Engineer: The target is an acetyltransferase from an uncultured Alistipes species: MLHALNPAVSKSATVDRKAYVGRFDCLRLGASSGLGAGFRMQNVELSIGRDVMCAEGVLILGGGHRHESLERPMRCQGSLGKTRLTIGDDVWIGARAVILAKDYAIGRGAIIGAGAVVTKAVPDYAVVAGNPAKIIKYRNR

The starting design is an 85-residue minibinder: DLDSIDRGDFSEYLKRYISLLSPEAKELKKIFKKIVKKYDKYDKSGSDKDFKKFIKYVEKKRPKYMALFSKYGRSYDEEYDRRYR

Predicted complex (target, then binder):
Amino acid sequence: MLHALNPAVSKSATVDRKAYVGRFDCLRLGASSGLGAGFRMQNVELSIGRDVMCAEGVLILGGGHRHESLERPMRCQGSLGKTRLTIGDDVWIGARAVILAKDYAIGRGAIIGAGAVVTKAVPDYAVVAGNPAKIIKYRNR
Amino acid sequence: DLDSIDRGDFSEYLKRYISLLSPEAKELKKIFKKIVKKYDKYDKSGSDKDFKKFIKYVEKKRPKYMALFSKYGRSYDEEYDRRYR
Repeated sequence: MLHALNPAVSKSATVDRKAYVGRFDCLRLGASSGLGAGFRMQNVELSIGRDVMCAEGVLILGGGHRHESLERPMRCQGSLGKTRLTIGDDVWIGARAVILAKDYAIGRGAIIGAGAVVTKAVPDYAVVAGNPAKIIKYRNR
Repeated sequence: DLDSIDRGDFSEYLKRYISLLSPEAKELKKIFKKIVKKYDKYDKSGSDKDFKKFIKYVEKKRPKYMALFSKYGRSYDEEYDRRYR
């Protein structure tokens, strides 16, 4: 039914009943892609390509909170608004990975290891792991 | 805790979405309340006729509600953050 509200979510895509996408207009989701149980996106405009596997409990966090002033509580300084993240085709995002969306891309064919904390762009076919995530190899090399 | 937006949870997703809209977003709330009514009729009946009516209404209103999101989207995000932060 999400496709009916927003055609940018492919009819062949699967969004688990326990996934949370918030505002449906902030998501583009390509054909045969899936968002697993416990998936959550916040403060992000998210574009996901085709054939993407998003395992259980993946968290995508955009935006941020202002904190420049030391004279007021941070909760009183406002938010930075939404940021963007692009995820290419044929990406595999491992269980409970965290992606800090800061207007970058996760390249085609990349693998995000389970529990990884991604803080910057991931090249095509790169395998990343850890916190912060580092490239541990390339699938095509 | 957070419910799916697919299959049998669609009506509940839209109702929660409506509850997060600004009180001033009256036209947007009206549109989605009617979408919920049409979906619930289809969900009860299972008929192709009711599904087509639901889809036709959604498609008719999509340009309008997508435009209204640009106006009320930030207030929605702020209310969500207040409830679930």

How does it sit?

Analyst: The structures and binding effects here are computed estimates, which experiments would have to confirm. The three-helix binder gathers Phe10, Tyr39, Phe51, Phe54 and Val58 around the target's N-terminal stretch, Met1 to Leu5. Binder Tyr13, Phe32, Tyr65 and Phe69 surround target Phe24, and the end of the third helix reaches target Arg23, Gln42 and Lys82.

Engineer: What does the first round, L14N+R85H, do?

Analyst: Binder Leu14 grazes target Leu5, and Arg85 grazes target His65. Predicted affinity is much lower, with no reliable pose. A polar asparagine may disturb the greasy packing near Leu5, though the two substitutions can't be separated.

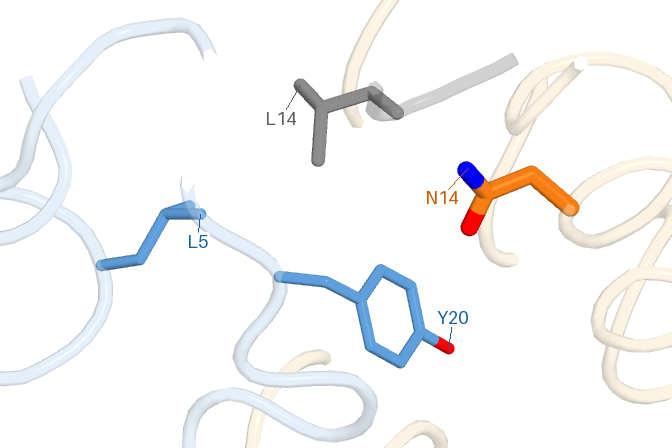
L14N laid onto the parent's pose near target Leu5 and Tyr20, with the old side chain gray, the new orange and target residues blue. In every panel, a dashed line is a polar contact in that particular model; some don't hold up in repeat predictions, and the text doesn't count them.

Engineer: And I5Y+F32Y+R74H?

Analyst: Binder Ile5 rests on target Leu2, Phe32 on target Phe24, and Arg74 brushes target Arg23. Predicted affinity is lower, and the binder's placement becomes uncertain. Extra bulk or hydroxyls may fit these nonpolar contacts poorly.

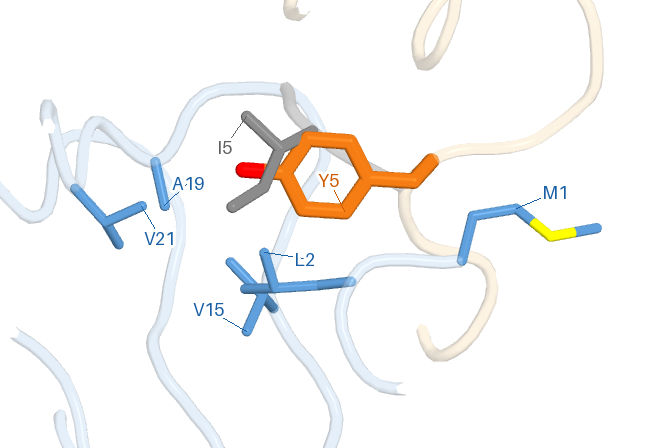
I5Y laid onto the parent's pose, with target Met1, Leu2, Val15, Ala19 and Val21.

Engineer: What about R62F alone?

Analyst: Binder Arg62 hydrogen-bonds to the backbone of target Ala4 and lies against Pro7. The substitution leaves predicted affinity far lower, without a trustworthy pose. Phenylalanine's ring cannot donate that bond, which probably helps anchor the target's N-terminal helix.

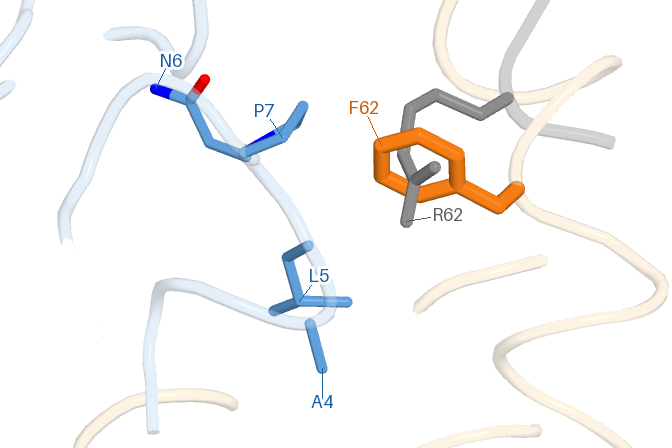
R62F beside target Ala4, Leu5, Asn6 and Pro7.

Engineer: How does R85K fare?

Analyst: The binder's terminal arginine only skims target His65. Predicted affinity is essentially unchanged. Lysine keeps both the charge and the marginal contact.

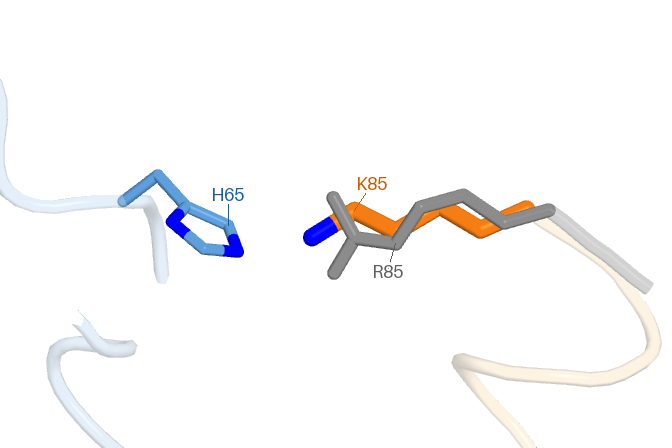
R85K with target His65.

Engineer: And R74A?

Analyst: Binder Arg74 has just its faint contact with target Arg23. Predicted affinity stays about level. Alanine is equally peripheral, and although binder Val58 leaves target Leu5, the long side chain seems dispensable.

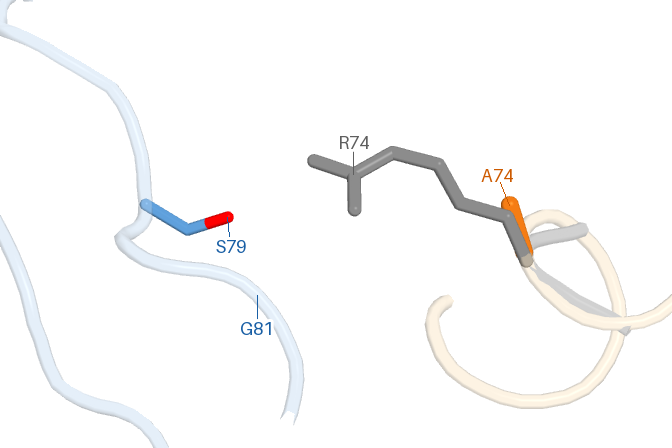
R74A with target Ser79 and Gly81.

Engineer: What happens with L2W+M66I+Y80G?

Analyst: Binder Leu2 has no stable contact, and Met66 grazes target Phe24 and Asp25. Binder Tyr80 lies on target Tyr20 and Gln42 and hydrogen-bonds to Arg40. Predicted affinity comes out lower, and no dependable pose emerges. Losing Tyr80's whole side chain is a plausible cause, but it isn't isolated.

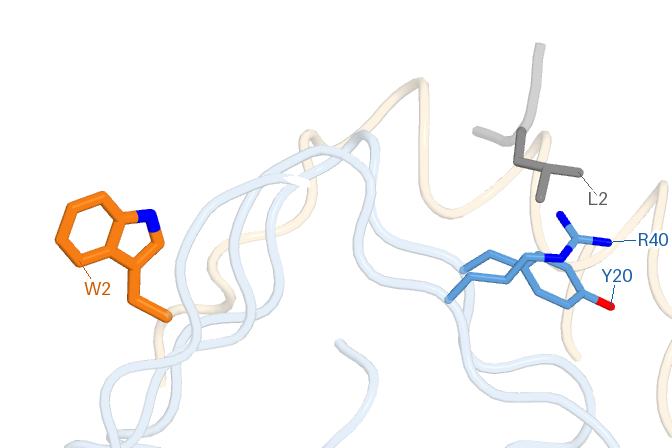
L2W laid onto the parent's pose, near target Tyr20 and Arg40.

Engineer: What about S4A?

Analyst: Binder Ser4 hydrogen-bonds to the backbone of target Arg17. Predicted affinity hardly moves. Alanine makes no lasting contact, so that bond appears expendable, or is offset by small packing changes elsewhere.

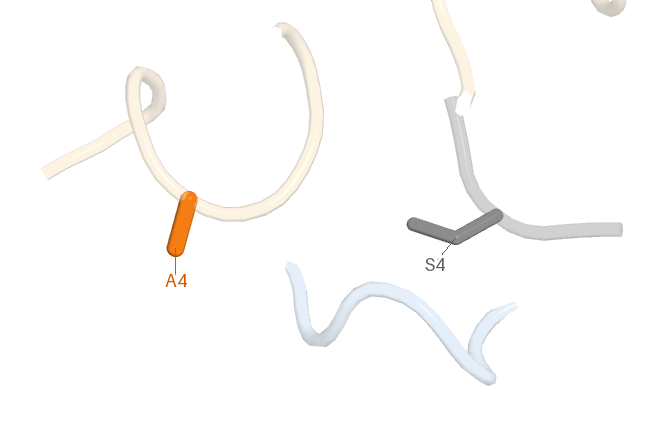
S4A with the parent laid onto the new pose, and no target residue near enough to draw.

Engineer: And Y76F?

Analyst: Binder Tyr76 leans on target Arg23. Predicted affinity is higher, and this becomes the parent. Phenylalanine keeps the contact while the pose shifts. Binder Tyr17 and Tyr80 now hydrogen-bond to the backbone of target Gly22, and Met66 meets target Asn6, while Tyr13 gives up its bonds to target Gly22 and Phe24. Removing the hydroxyl may let the binder settle more favorably against this loop.

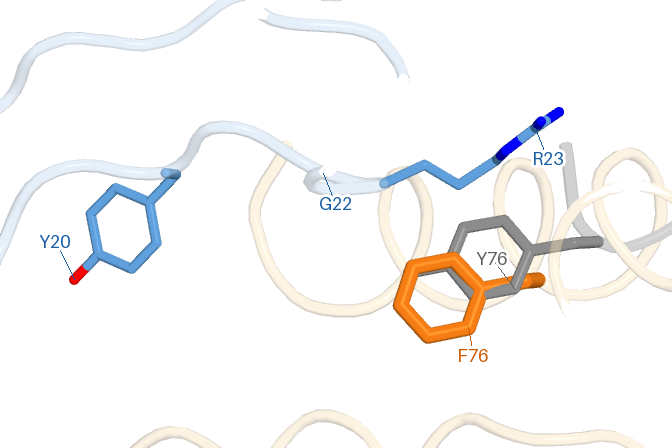
Y76F beside target Tyr20, Gly22 and Arg23.

Engineer: How does F10L+Y65E compare with that parent?

Analyst: Binder Phe10 covers target Met1 and Leu5. Binder Tyr65 touches target Leu5 and Phe24 and bonds to Leu5's backbone. The pair gives lower predicted affinity. Leucine keeps only Met1, and glutamate scarcely reaches Leu5. Both rings are gone from a hydrophobic patch that probably suits a charge badly.

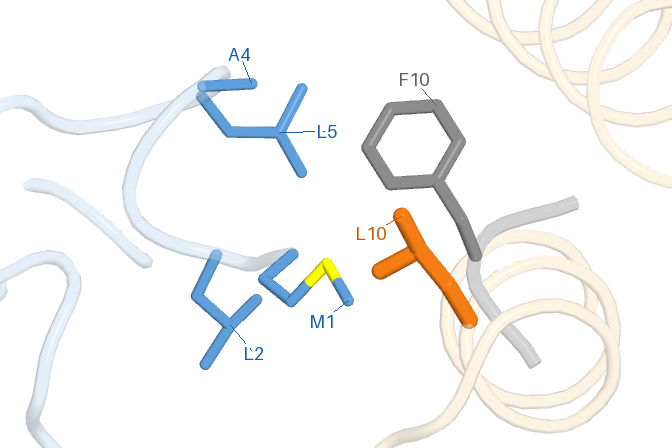
F10L with target Met1, Leu2, Ala4 and Leu5.

Engineer: And L14M+F69H+F76Y?

Analyst: Binder Leu14 sits against target Leu5, Phe69 against target Arg23 and Phe24, and Phe76 against Arg23. Predicted affinity is lower. All three keep those contacts, and histidine adds a hydrogen bond to target Asp25, but binder Tyr17 and Tyr80 lose their bonds to target Gly22. Restoring the hydroxyl at 76 may undo the earlier shift.

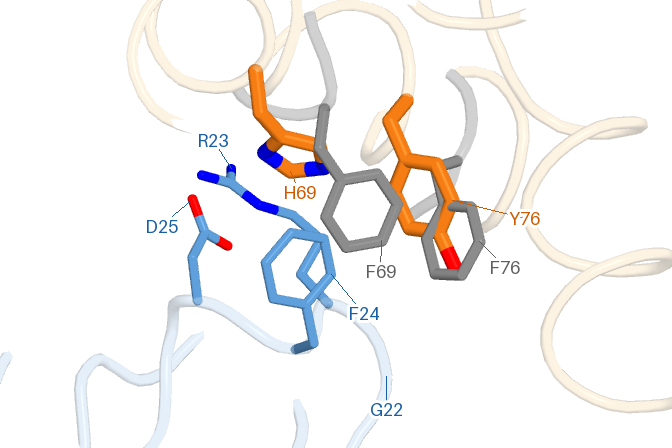
F69H and F76Y beside target Gly22, Arg23, Phe24 and Asp25.

Engineer: What does L2I+F69L+D77L do?

Analyst: Binder Leu2 brushes target Lys11, Phe69 lies on target Arg23 and Phe24, and Asp77 forms salt bridges with target Arg23 and Lys82. The result is lower predicted affinity. Leu69 still reaches the target's Phe24 loop, but Ile2 and Leu77 have no steady partner. Removing an acid from between two positive residues is the likeliest cost.

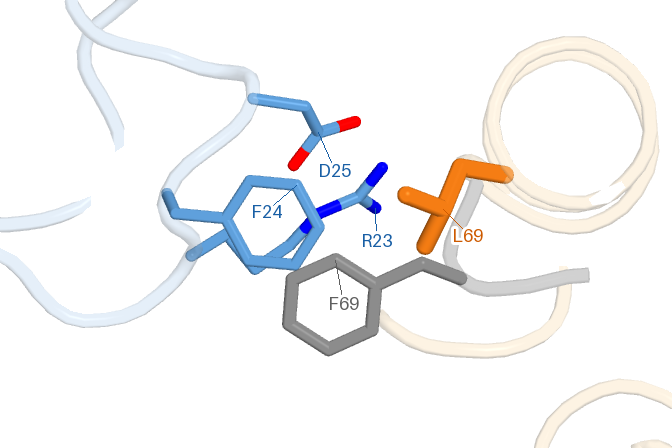
F69L with target Arg23, Phe24 and Asp25.

Engineer: What about D81N?

Analyst: Binder Asp81 rests against target Gln42. Predicted affinity is much higher, making this the parent. Asparagine hydrogen-bonds to target Gln42 and Asn43, and neighboring Tyr80 gains bonds to the backbone of target Tyr20 and Met41, although binder Asp77 loses its bridge to target Arg23. An amide both donates and accepts hydrogen bonds, which probably suits these neutral partners better than a carboxylate does.

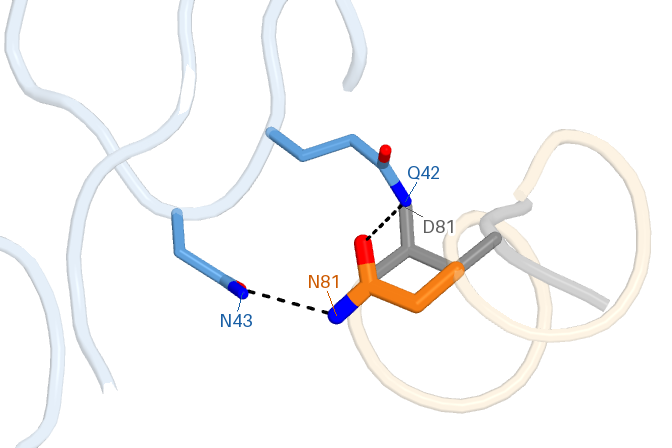
D81N beside target Gln42 and Asn43.

Engineer: And Y17Q?

Analyst: Binder Tyr17 lies on target Gly22 and Phe24 and bonds to Gly22's backbone. Predicted affinity ends up far lower. Glutamine bonds to the backbone of both and still touches Phe24, but binder Tyr13, Arg16 and Met66 each lose a contact. In this parent, an extra hydrogen bond apparently can't replace the ring.

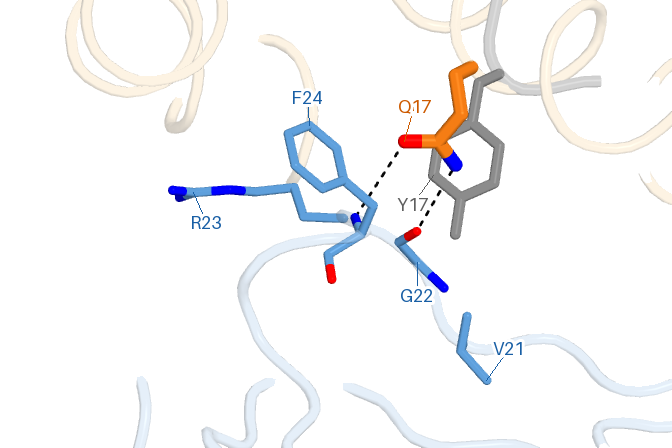
Y17Q with target Val21, Gly22, Arg23 and Phe24.

Engineer: How does D9G+F69M fare?

Analyst: Binder Asp9 touches target Arg17, and Phe69 still lies on target Arg23 and Phe24. Predicted affinity is higher, so both are carried forward. Methionine covers target Phe24 and Asp25. Glycine scarcely meets Arg17, but binder Asp3 and Ile5 form backbone-to-backbone bonds with target Arg17 and Val15. Glycine's flexibility may let the binder's N-terminal loop lie along the target, though either substitution could supply the gain.

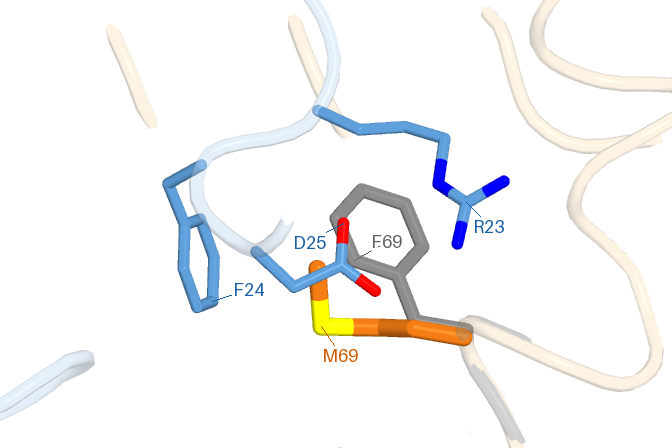
F69M beside target Arg23, Phe24 and Asp25.

Engineer: And L2I+Y39F+Y65N?

Analyst: Binder Leu2 grazes target Arg17, Tyr39 contacts target Met1, and Tyr65 holds target Leu5 and Phe24. Predicted affinity is sharply lower, with no credible pose. Asparagine is probably too short to take over Tyr65's packing and backbone bond, but the others may contribute.

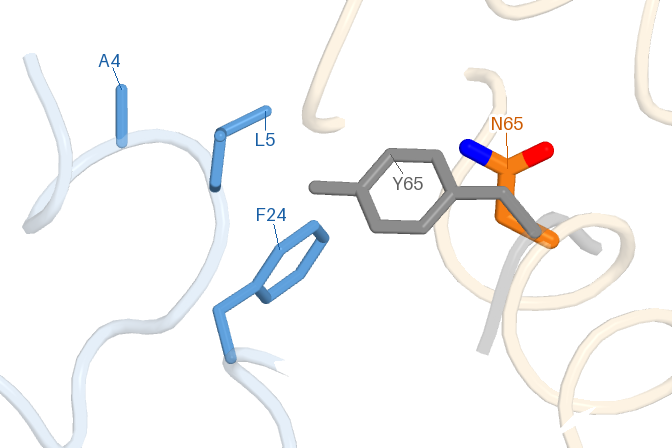
Y65N laid onto the parent's pose, with target Ala4, Leu5 and Phe24.

Engineer: What about Y17N?

Analyst: Binder Tyr17 now lies against target Arg23 and Phe24. Predicted affinity is much lower. Asparagine only just reaches target Gly22 and Arg23, and binder Asp3, Ile5 and Asp6 lose their bonds to the target backbone. The short side chain probably leaves a gap that loosens the wider fit.

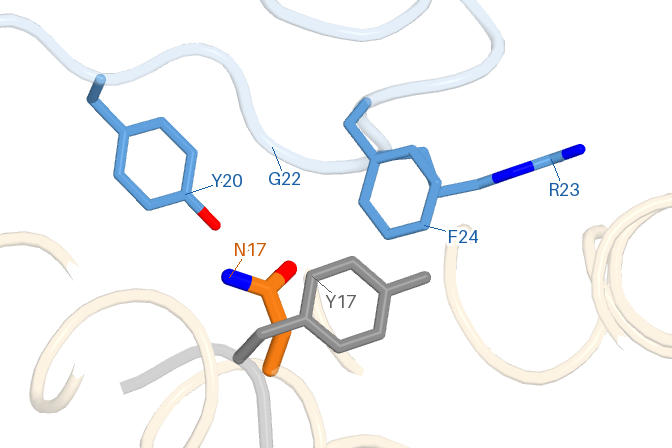
Y17N with target Tyr20, Gly22, Arg23 and Phe24.

Engineer: What does Y17Q+S22P+M66F do?

Analyst: Binder Tyr17 has those same contacts, Ser22 has no regular partner, and Met66 touches target Asn6. Together they give higher predicted affinity and a new parent. Gln17 bonds to the backbone of target Gly22 and Phe24, Pro22 stays off the interface, and Phe66 spreads across target Asn6, Phe24 and Asp25. Y17Q alone hurt an earlier parent, so context matters. Phe66 may replace the aromatic packing on Phe24, but no variant isolates it.

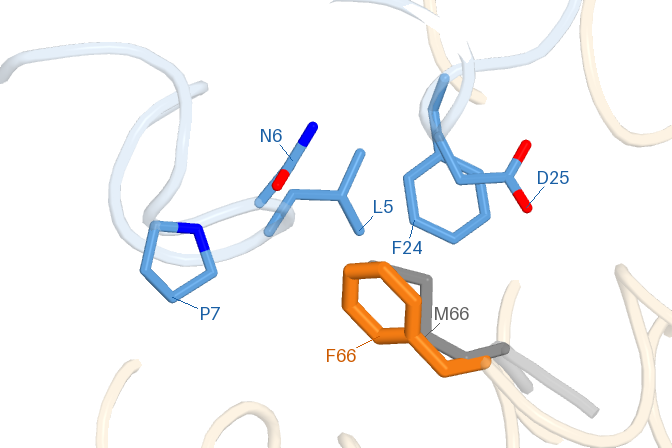
M66F beside target Leu5, Asn6, Pro7, Phe24 and Asp25.

Engineer: And G9E+Y65F?

Analyst: Binder Gly9 skims target Arg17, while Tyr65 keeps its packing and its bond to target Leu5's backbone. Predicted affinity is far lower. Phenylalanine preserves the packing but loses the bond. Glutamate contacts Arg17, yet binder Asp3 and Asp6 lose their bonds to target Arg17 and Met1. The missing hydroxyl, a less flexible loop or both could be responsible.

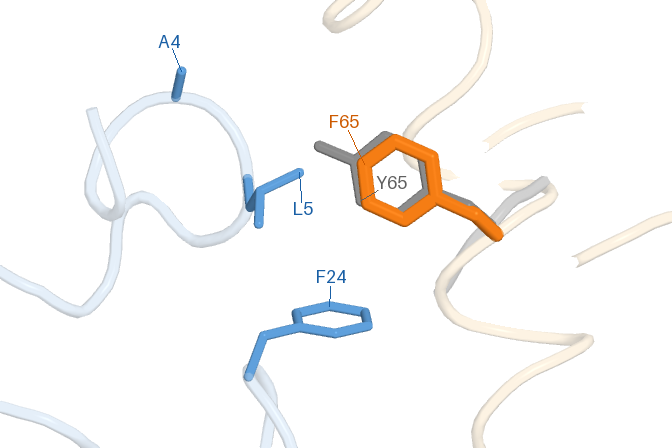
Y65F with target Ala4, Leu5 and Phe24.

Engineer: Which design is best overall?

Analyst: The one carrying D9G+Y17Q+S22P+M66F+F69M+Y76F+D81N, whose predicted affinity is much higher than the starting design's, with a confidently modelled interface: DLDSIDRGGFSEYLKRQISLLPPEAKELKKIFKKIVKKYDKYDKSGSDKDFKKFIKYVEKKRPKYFALMSKYGRSFDEEYNRRYR

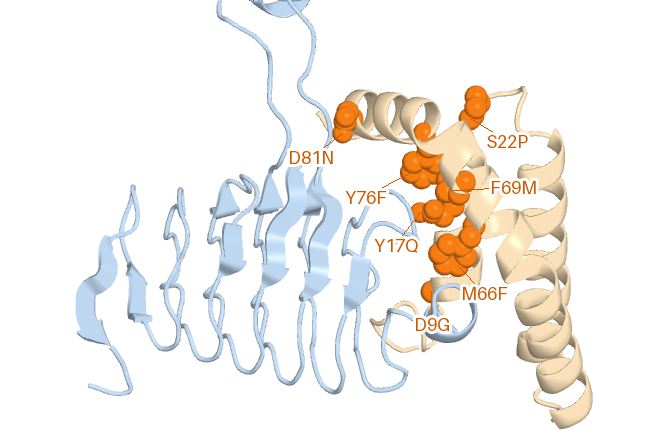
The final complex, with the target pale blue, the binder pale orange and side chains that differ from the start as orange spheres.

Engineer: So what does this target want from a binder?

Analyst: The predictions favor hydrophobic cover for target Met1, Leu5 and Phe24, here from binder Phe10, Leu14, Phe32, Tyr39, Phe66 and Met69. They also favor long donors that reach the target's backbone, namely Arg62 and Tyr65, with Tyr80 bonding and packing near target Tyr20.

Further along, they prefer phenylalanine at binder position 76, an acid at 77 facing target Arg23 and Lys82, and asparagine at 81 for target Gln42 and Asn43. Glycine at 9 accompanies useful backbone pairing, while 4, 74 and 85 tolerate the changes tried.

They argue against swapping Arg62 for a nonpolar ring, and against replacing Tyr17 with an amide on its own, since glutamine is favored there only alongside other substitutions. Every variant altering Tyr65 also has lower predicted affinity, though none changes it alone.